# Supplementary Note: Mutations in a Minibinder Against an Arabidopsis Bet v I-Family Protein

The most distinctive residue of this site is a tryptophan on a target strand, facing a phenylalanine from the binder's first helix. The target is a Bet v I/Major latex protein domain-containing protein from Arabidopsis. Structures and rankings here are a prediction model's reading of the interface; nothing was measured at the bench.

Target: MHVSKATRYIQGCDLLEGEWGKVGSILLWKLTFDGEPRVSKDRIEGIDVEKNVIQWRVLEGPLKKEYKSFLKTMKVSPKKGGTGSVVKWNMKYERIDEKVVHPERLLKFFVQVITEVDQYLLSED

Starting binder: RRRRRRTIILNLDGLRVEIEINEGELTLEIFLEYEDLDEDDEEETEKMVEEIFEAFSMPPLLLRRR

Predicted complex (target, then binder):
Amino acid sequence: MHVSKATRYIQGCDLLEGEWGKVGSILLWKLTFDGEPRVSKDRIEGIDVEKNVIQWRVLEGPLKKEYKSFLKTMKVSPKKGGTGSVVKWNMKYERIDEKVVHPERLLKFFVQVITEVDQYLLSED
Amino acid sequence: RRRRRRTIILNLDGLRVEIEINEGELTLEIFLEYEDLDEDDEEETEKMVEEIFEAFSMPPLLLRRR
Repeated sequence: MHVSKATRYIQGCDLLEGEWGKVGSILLWKLTFDGEPRVSKDRIEGIDVEKNVIQWRVLEGPLKKEYKSFLKTMKVSPKKGGTGSVVKWNMKYERIDEKVVHPERLLKFFVQVITEVDQYLLSED
Repeated sequence: RRRRRRTIILNLDGLRVEIEINEGELTLEIFLEYEDLDEDDEEETEKMVEEIFEAFSMPPLLLRRR
């Protein structure tokens, strides 16, 4: 997990339980979200290295104040019909009540992170 | 079950972004383009795909303690 070298929005990720890259492991993400330092405890729910897919379920953190369940899935694949990549984030969640908005602030966070990761990888050799 | 489907296409910092919102589900696609590659650079594209994935899935360097 080297994303913290590539972006100012993620400071690190610690393994709390289990093994890196294994379903059932528990990670502590240290991030800057909406301008604030925050932590998120996530469990790896799925991983497919051949398809470049990884899935985390949020166990503890700021999202749990608004969502009673929150599942994040990331897939990276080559862009169809050209040169490039597509980073797909899918979020499945249950709001604690109907007044909770969709997690739009996560959209900005993911775009910012991926932009900086992309720039980092293109600048490093 | 679904309530409403909405796809929004944005350009943020030169990146094409597509967003789909359904009840209890939100999908975000971020499109990265590699201007200096051509169709013969499939290997390099796959390397970039793997590096992005590994940034989120792989452990820190070995010199870090558990």

The tryptophan is target Trp56, and its partner is binder Phe56. Nearby, the binder's third strand pairs with target residues 85 to 93, and its second helix lies near target Trp20 and Trp29. Each design was compared with the running best, at first the starting binder. A design that ranked higher replaced it, and its mutations were carried forward.

## G24K, E29D and F53I

In the starting binder, loop residue Gly24 shared a backbone hydrogen bond with target Tyr93. Glu29, on strand 3, packed on Val86 and Lys88, and Phe53, on helix 1, covered Val49, Asn52, Val53, Ile54 and Val76. The combined effect was predicted to be strongly negative, and the running best stayed unchanged. Lys24 lost the backbone bond, Asp29 formed a salt bridge with Lys88, and Ile53 no longer reached Val49 or Val53. The smaller Ile53 probably covered less greasy surface.

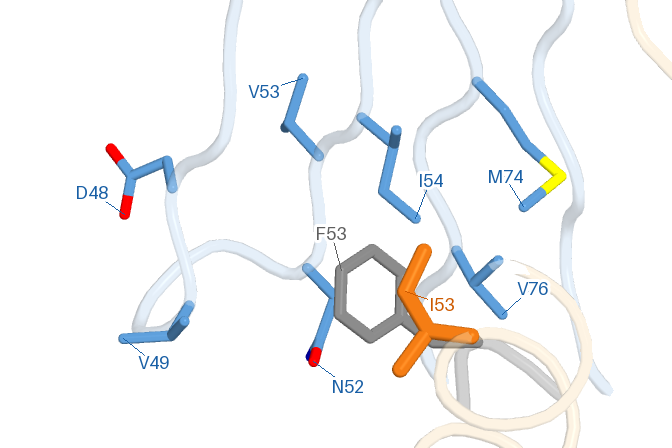
F53I beside target Asn52, Ile54 and Val76, with the old side chain gray, the new one orange and target residues blue. Only one of the repeated predictions is pictured each time, with dashes for its possible hydrogen bonds; only those that persist from model to model count as bonds in the text.

## I21K, L26F and M58Q

Ile21, on strand 2, rested on target His102. Leu26, on strand 3, packed on Met91, Pro103 and Leu107, and the backbone of Met58 bonded with that of Met1. This design ranked about level with the running best, which was kept. Lys21 made a salt bridge with Glu104, Phe26 kept its neighbors and added Glu104, and Gln58 had only weak contacts. The new charge pair may have offset losses elsewhere.

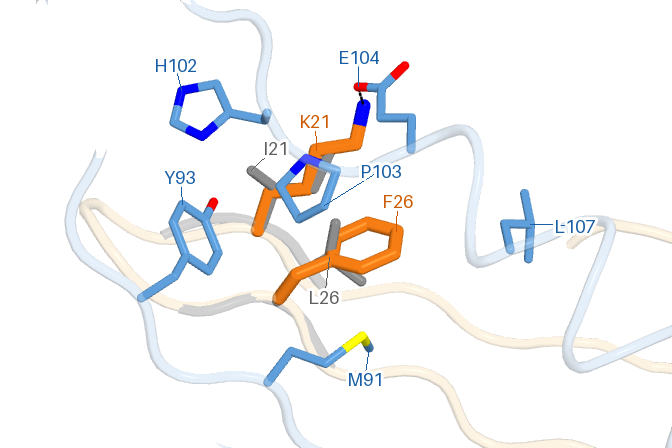
L26F and I21K near target Met91, His102, Glu104 and Leu107.

## I21L and T27L

Ile21 again started against His102, while Thr27, on strand 3, packed on target Lys88 and hydrogen-bonded to Asn90. The predicted effect was close to neutral, so neither mutation was kept. Leu21 still sat on His102, and Leu27 packed on Asn90 without the hydrogen bond. Swapping one greasy side chain for another of the same size probably changed little at position 21.

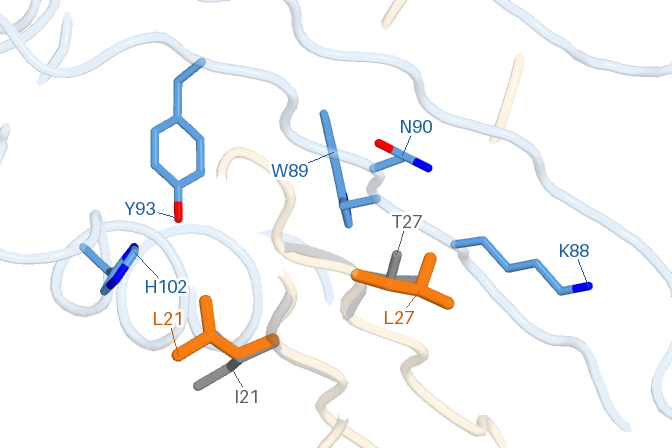
T27L and I21L near target Lys88, Asn90 and His102.

## P60D and R64N

Both mutations lay on helix 2. Pro60 packed on target Trp20, and Arg64 had no steady target contact. The pair was computed to be favorable, and this design became the running best, carrying both mutations forward. Asp60 stayed against Trp20, while the side chain of Asn64 hydrogen-bonded to the backbone of Cys13. Asparagine's polar amide probably suited that spot, but the mutations came together and share the credit.

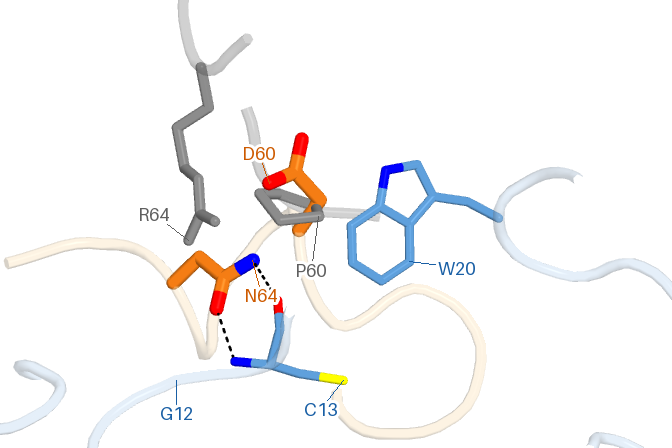
R64N and P60D near target Gly12, Cys13 and Trp20, with the old binder laid onto the new pose.

## F56W and L63N

Phe56 packed on target Trp56, Met74, Val113, Ile114 and Val117. On helix 2, Leu63 packed on Ile10 and Trp29, and its backbone hydrogen-bonded to Ser4. The design ranked lower, and the running best stood. The new tryptophan kept most of its neighbors and added Ile10 and Trp89, whereas Asn63 lost all steady contact. A polar side chain was probably a poor match for the greasy surface beside position 63.

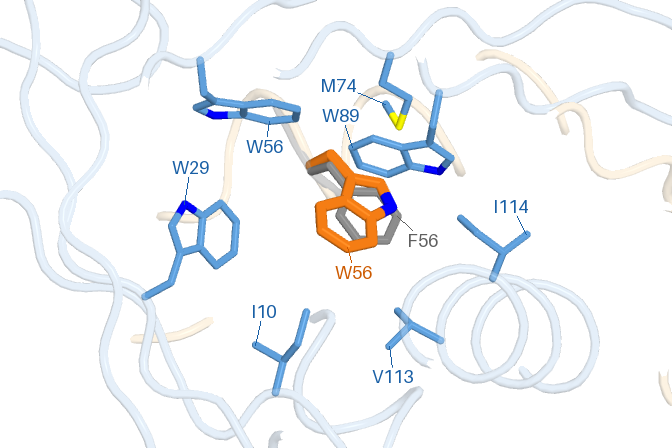
F56W among target Ile10, Trp56, Met74, Trp89 and Ile114.

## D13N, L26G and F31K

Loop residue Asp13 had no steady target contact. Leu26 packed on target Pro103 and Leu107, with its backbone bonded to Met91, and Phe31 packed on Val86. The predicted effect was positive, so all three mutations entered the running best. Gly26 now paired with Tyr93 instead of Met91, Lys31 still packed on Val86, and Arg6 gained a salt bridge with Glu104. The changed strand pairing may have mattered, but no single mutation can be credited.

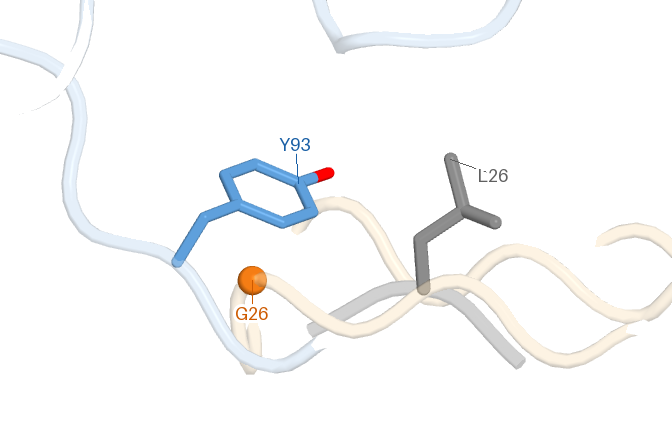
L26G beside target Tyr93, with the old binder laid onto the new pose.

## L32I and L63W

Leu32, on strand 3, packed on target Val111, its backbone paired with Val87. Leu63 still held Ile10, Trp29 and the bond to Ser4. This design ranked far lower and was not adopted. Ile32 kept its contacts and added Ile114, but Trp63 retained only Ile10. The bulk of tryptophan was probably hard to fit where leucine had sat.

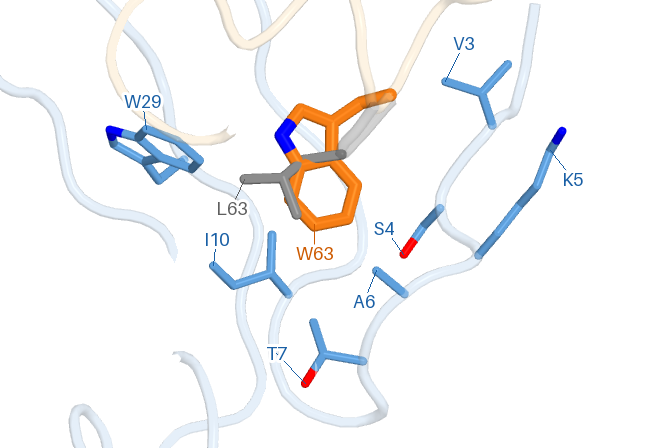
L63W near target Ser4, Ala6, Ile10 and Trp29.

## Y34I and D36P

Tyr34, on strand 3, packed on target Val87, Ile114, Thr115 and Asp118, and its side chain hydrogen-bonded to Thr115. The side chain of Asp36 bonded to Ser85, though it also lay near the like-charged Asp118. Together the changes were computed to be strongly unfavorable, leaving the running best in place. The pose shifted, Ile34 kept only its backbone pairing with Ser85, and Pro36 packed on Thr83. Neither new side chain can hydrogen-bond, which probably contributed.

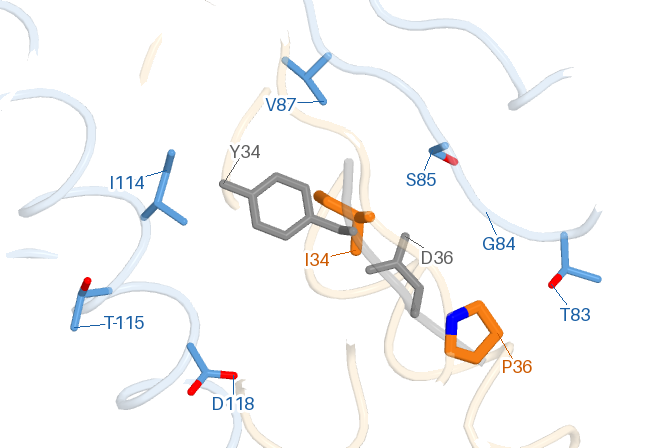
Y34I and D36P near target Thr83, Ser85, Thr115 and Asp118.

## I21L, L32I and D36P

Here Ile21 packed on target Glu104, Leu32 on Val111, and Asp36 on Gly84 and Leu122, with side-chain hydrogen bonds to Ser85. The predicted effect was strongly negative, and nothing was carried over. Leu21 moved to Tyr93 and Pro103, Ile32 to Ile114, and Pro36 to Thr83 and Gly84. Tyr34 also lost its contacts with Thr115. Loss of the Asp36 hydrogen bonds is a likely factor, though not an isolated one.

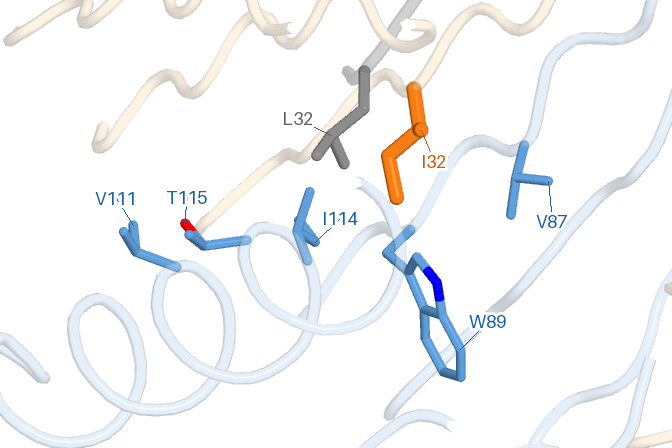
L32I near target Val87, Val111 and Ile114.

## E23M and L63W

Loop residue Glu23 packed on target His102, close to the like-charged Glu104. Leu63 again held Ile10 and Trp29. The design fell far below the running best, which remained. Met23 touched both His102 and Glu104, and Trp63 now reached Ala6, Ile10, Gly12, Trp29 and Val117. Arg6 lost its salt bridge with Glu104, but the many new contacts leave the size of the drop unexplained.

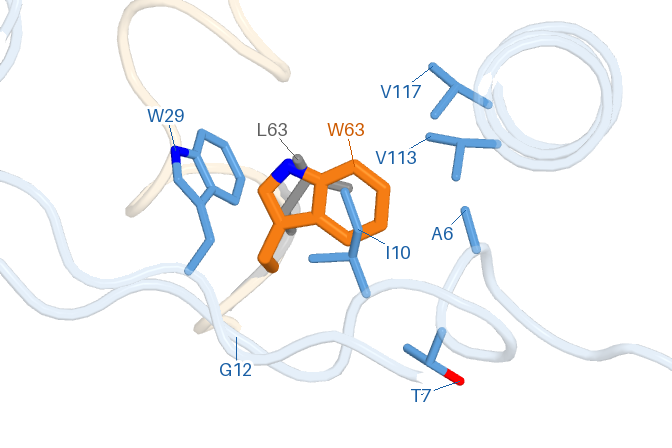
L63W near target Ala6, Ile10, Gly12, Trp29 and Val117.

## Y34I, L61G and L62Y

Tyr34 had the Thr115 and Asp118 contacts described above. On helix 2, Leu61 had no steady target contact, while Leu62 packed on target Ala6, Tyr120 and Leu121. The combination ranked far lower, and the running best was retained. Ile34 kept Asp118 but lost Thr115, Gly61 remained without contact, and Tyr62 lost all three neighbors. Replacing a purely greasy leucine with a larger, partly polar tyrosine may have hurt.

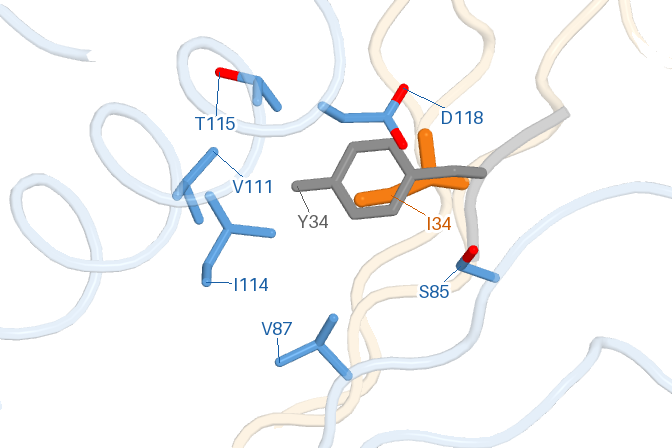
Y34I near target Ser85, Ile114, Thr115 and Asp118.

## I19S, Y34I and E35P

Ile19, on strand 2, packed on target Leu107. Tyr34 held Thr115, and Glu35 made a salt bridge with Lys79 and a hydrogen bond to Thr83. The design was computed to be unfavorable, so the running best carried on. Ser19 still touched Leu107, Ile34 kept Asp118, and Pro35 had only a faint contact with Gly84. Losing the charge pair with Lys79 probably counted against it.

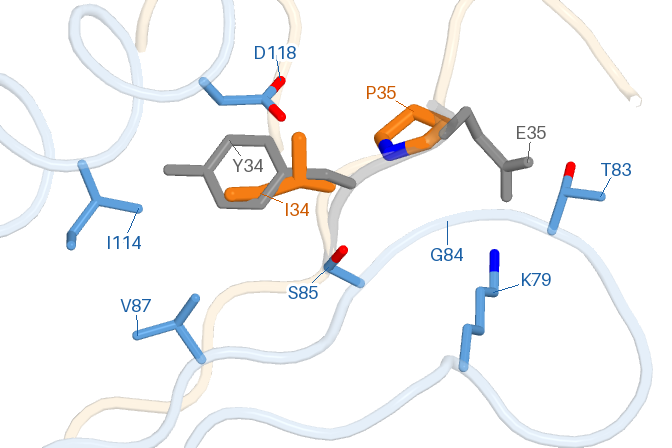
Y34I and E35P near target Lys79, Thr83, Gly84 and Asp118.

## L32I and Y34I

These neighbors on strand 3 began with Leu32 on target Val111 and Tyr34 on Val87, Ile114, Thr115 and Asp118. The predicted effect was strongly negative, and both mutations were dropped. Ile32 held Val111 and added Ile114, while Ile34 kept Ile114 and Asp118 but not Thr115. The loss of tyrosine's hydroxyl is a plausible cause, although the two changes were not separated.

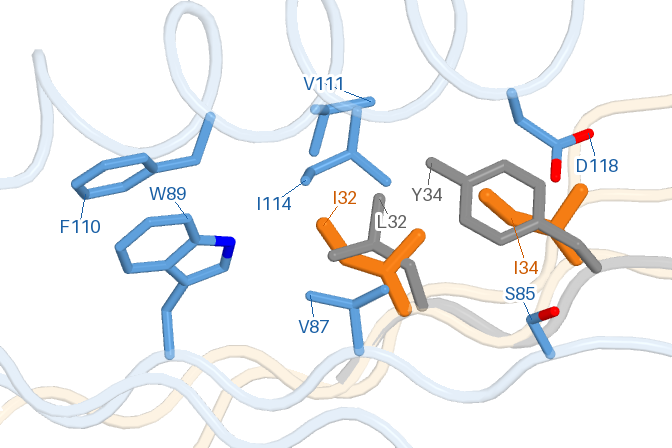
Y34I and L32I near target Val111, Ile114 and Asp118.

## Y34D and N64H

Tyr34 again held Thr115, and the side chain of Asn64 hydrogen-bonded to the backbone of Cys13. This design ranked far below the running best, which did not change. Asp34 packed on Gly84 and lay close to target Asp118, and His64 lost its steady contact. Two negative charges near each other probably repelled.

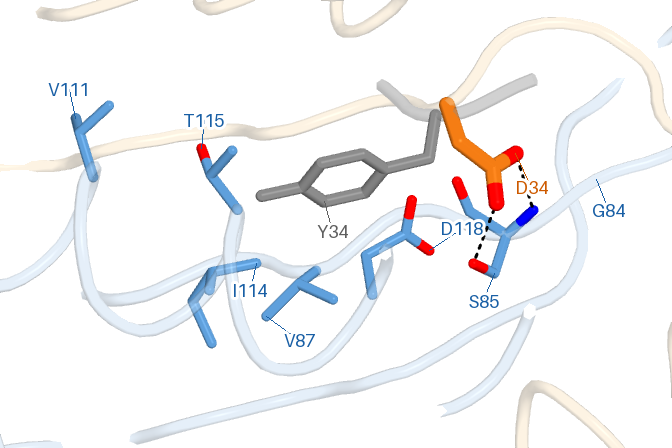
Y34D near target Gly84, Ser85, Thr115 and Asp118.

## K31E, V49Q and R65K

Lys31 packed on target Val86. Val49, on helix 1, packed on Val76, Ser77, Pro78 and Ser85, and Arg65 shared a backbone hydrogen bond with Lys5. The trio was computed to be strongly unfavorable and was set aside. Glu31 kept Val86, Gln49 gained a hydrogen bond to Ser85, and Lys65 lost its contact. Tyr34, though unmutated, also lost Thr115. The contacts do not show which change was responsible.

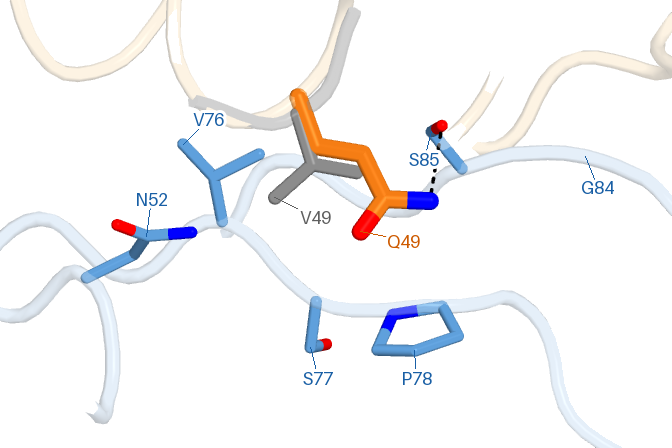
V49Q near target Val76, Pro78 and Ser85.

## Y34T and M48L

Tyr34 held Thr115 and Asp118, and Met48, on helix 1, packed on target Asp118, Leu121 and Leu122. The design ranked lower, and the running best was left as it was. Thr34 hydrogen-bonded to the backbone of Ser85 and kept Asp118, but lost Thr115, while Leu48 kept both leucines. Threonine has a hydroxyl too, but is probably too small to replace tyrosine's contacts.

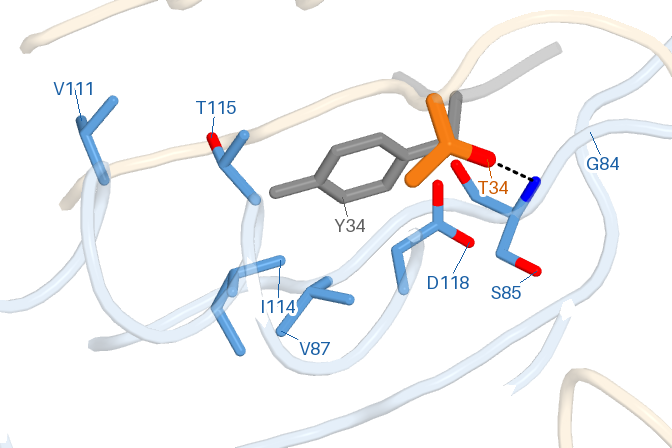
Y34T near target Ser85, Ile114, Thr115 and Asp118.

## L15F, M48K and D60F

Leu15, on strand 2, had faint contacts with target Val111 and Thr115. Met48 packed on Asp118, Leu121 and Leu122, and Asp60 on Trp20. The predicted effect was strongly negative, so none of the three was adopted. Phe15 packed on Thr115, Phe60 stayed on Trp20, and Lys48 formed a salt bridge with Asp118 but left both leucines. That charge pair probably did not repay the lost greasy contact.

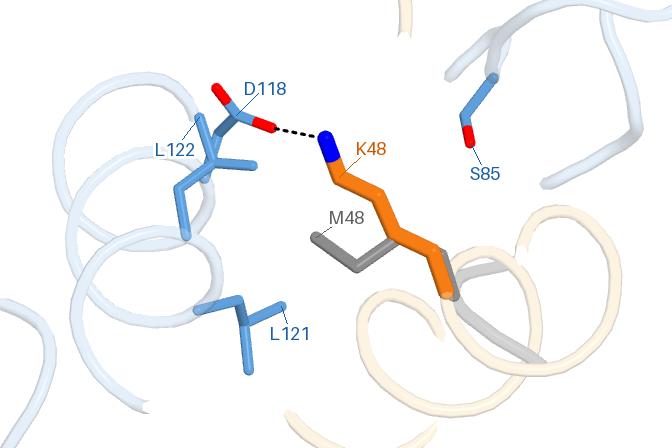
M48K near target Asp118, Leu121 and Leu122.

## The overall best design

The best design carried D13N, L26G, F31K, P60D and R64N, and ranked far higher than the starting binder.

Final binder: RRRRRRTIILNLNGLRVEIEINEGEGTLEIKLEYEDLDEDDEEETEKMVEEIFEAFSMPDLLLNRR

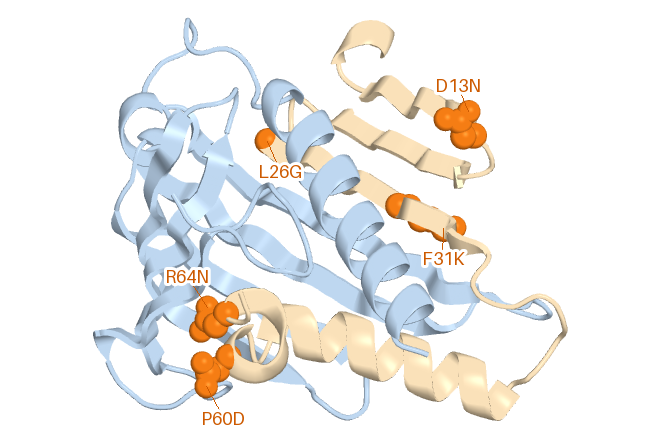
The whole final complex, with the target pale blue, the binder pale orange and the side chains that differ from the start as orange spheres.

## What this target wants from a binder

The predictions favor a third strand paired with target residues 85 to 93 and ending in Tyr34, which combines an aromatic ring with a hydroxyl for Thr115. Isoleucine, threonine and aspartate there all appeared in lower-ranked designs, always with other mutations. Next to it, Glu35 suits Lys79, and Asp36 bonds to Ser85; proline at either position is best avoided, with the same caution.

On helix 1, the predictions favor greasy side chains: Phe53 and Phe56 around Val76 and Trp56, and Met48 over Leu121 and Leu122. On helix 2, they favor leucine at 63, since asparagine and tryptophan both came with losses, and a small polar asparagine at 64, near Cys13. Position 21 looked tolerant, as lysine and leucine each appeared in a design that ranked level. Leu32 is best kept, although isoleucine preserved its main contacts and its drawback remains unexplained. Above all, a new contact or salt bridge did not ensure a higher rank when established contacts were lost.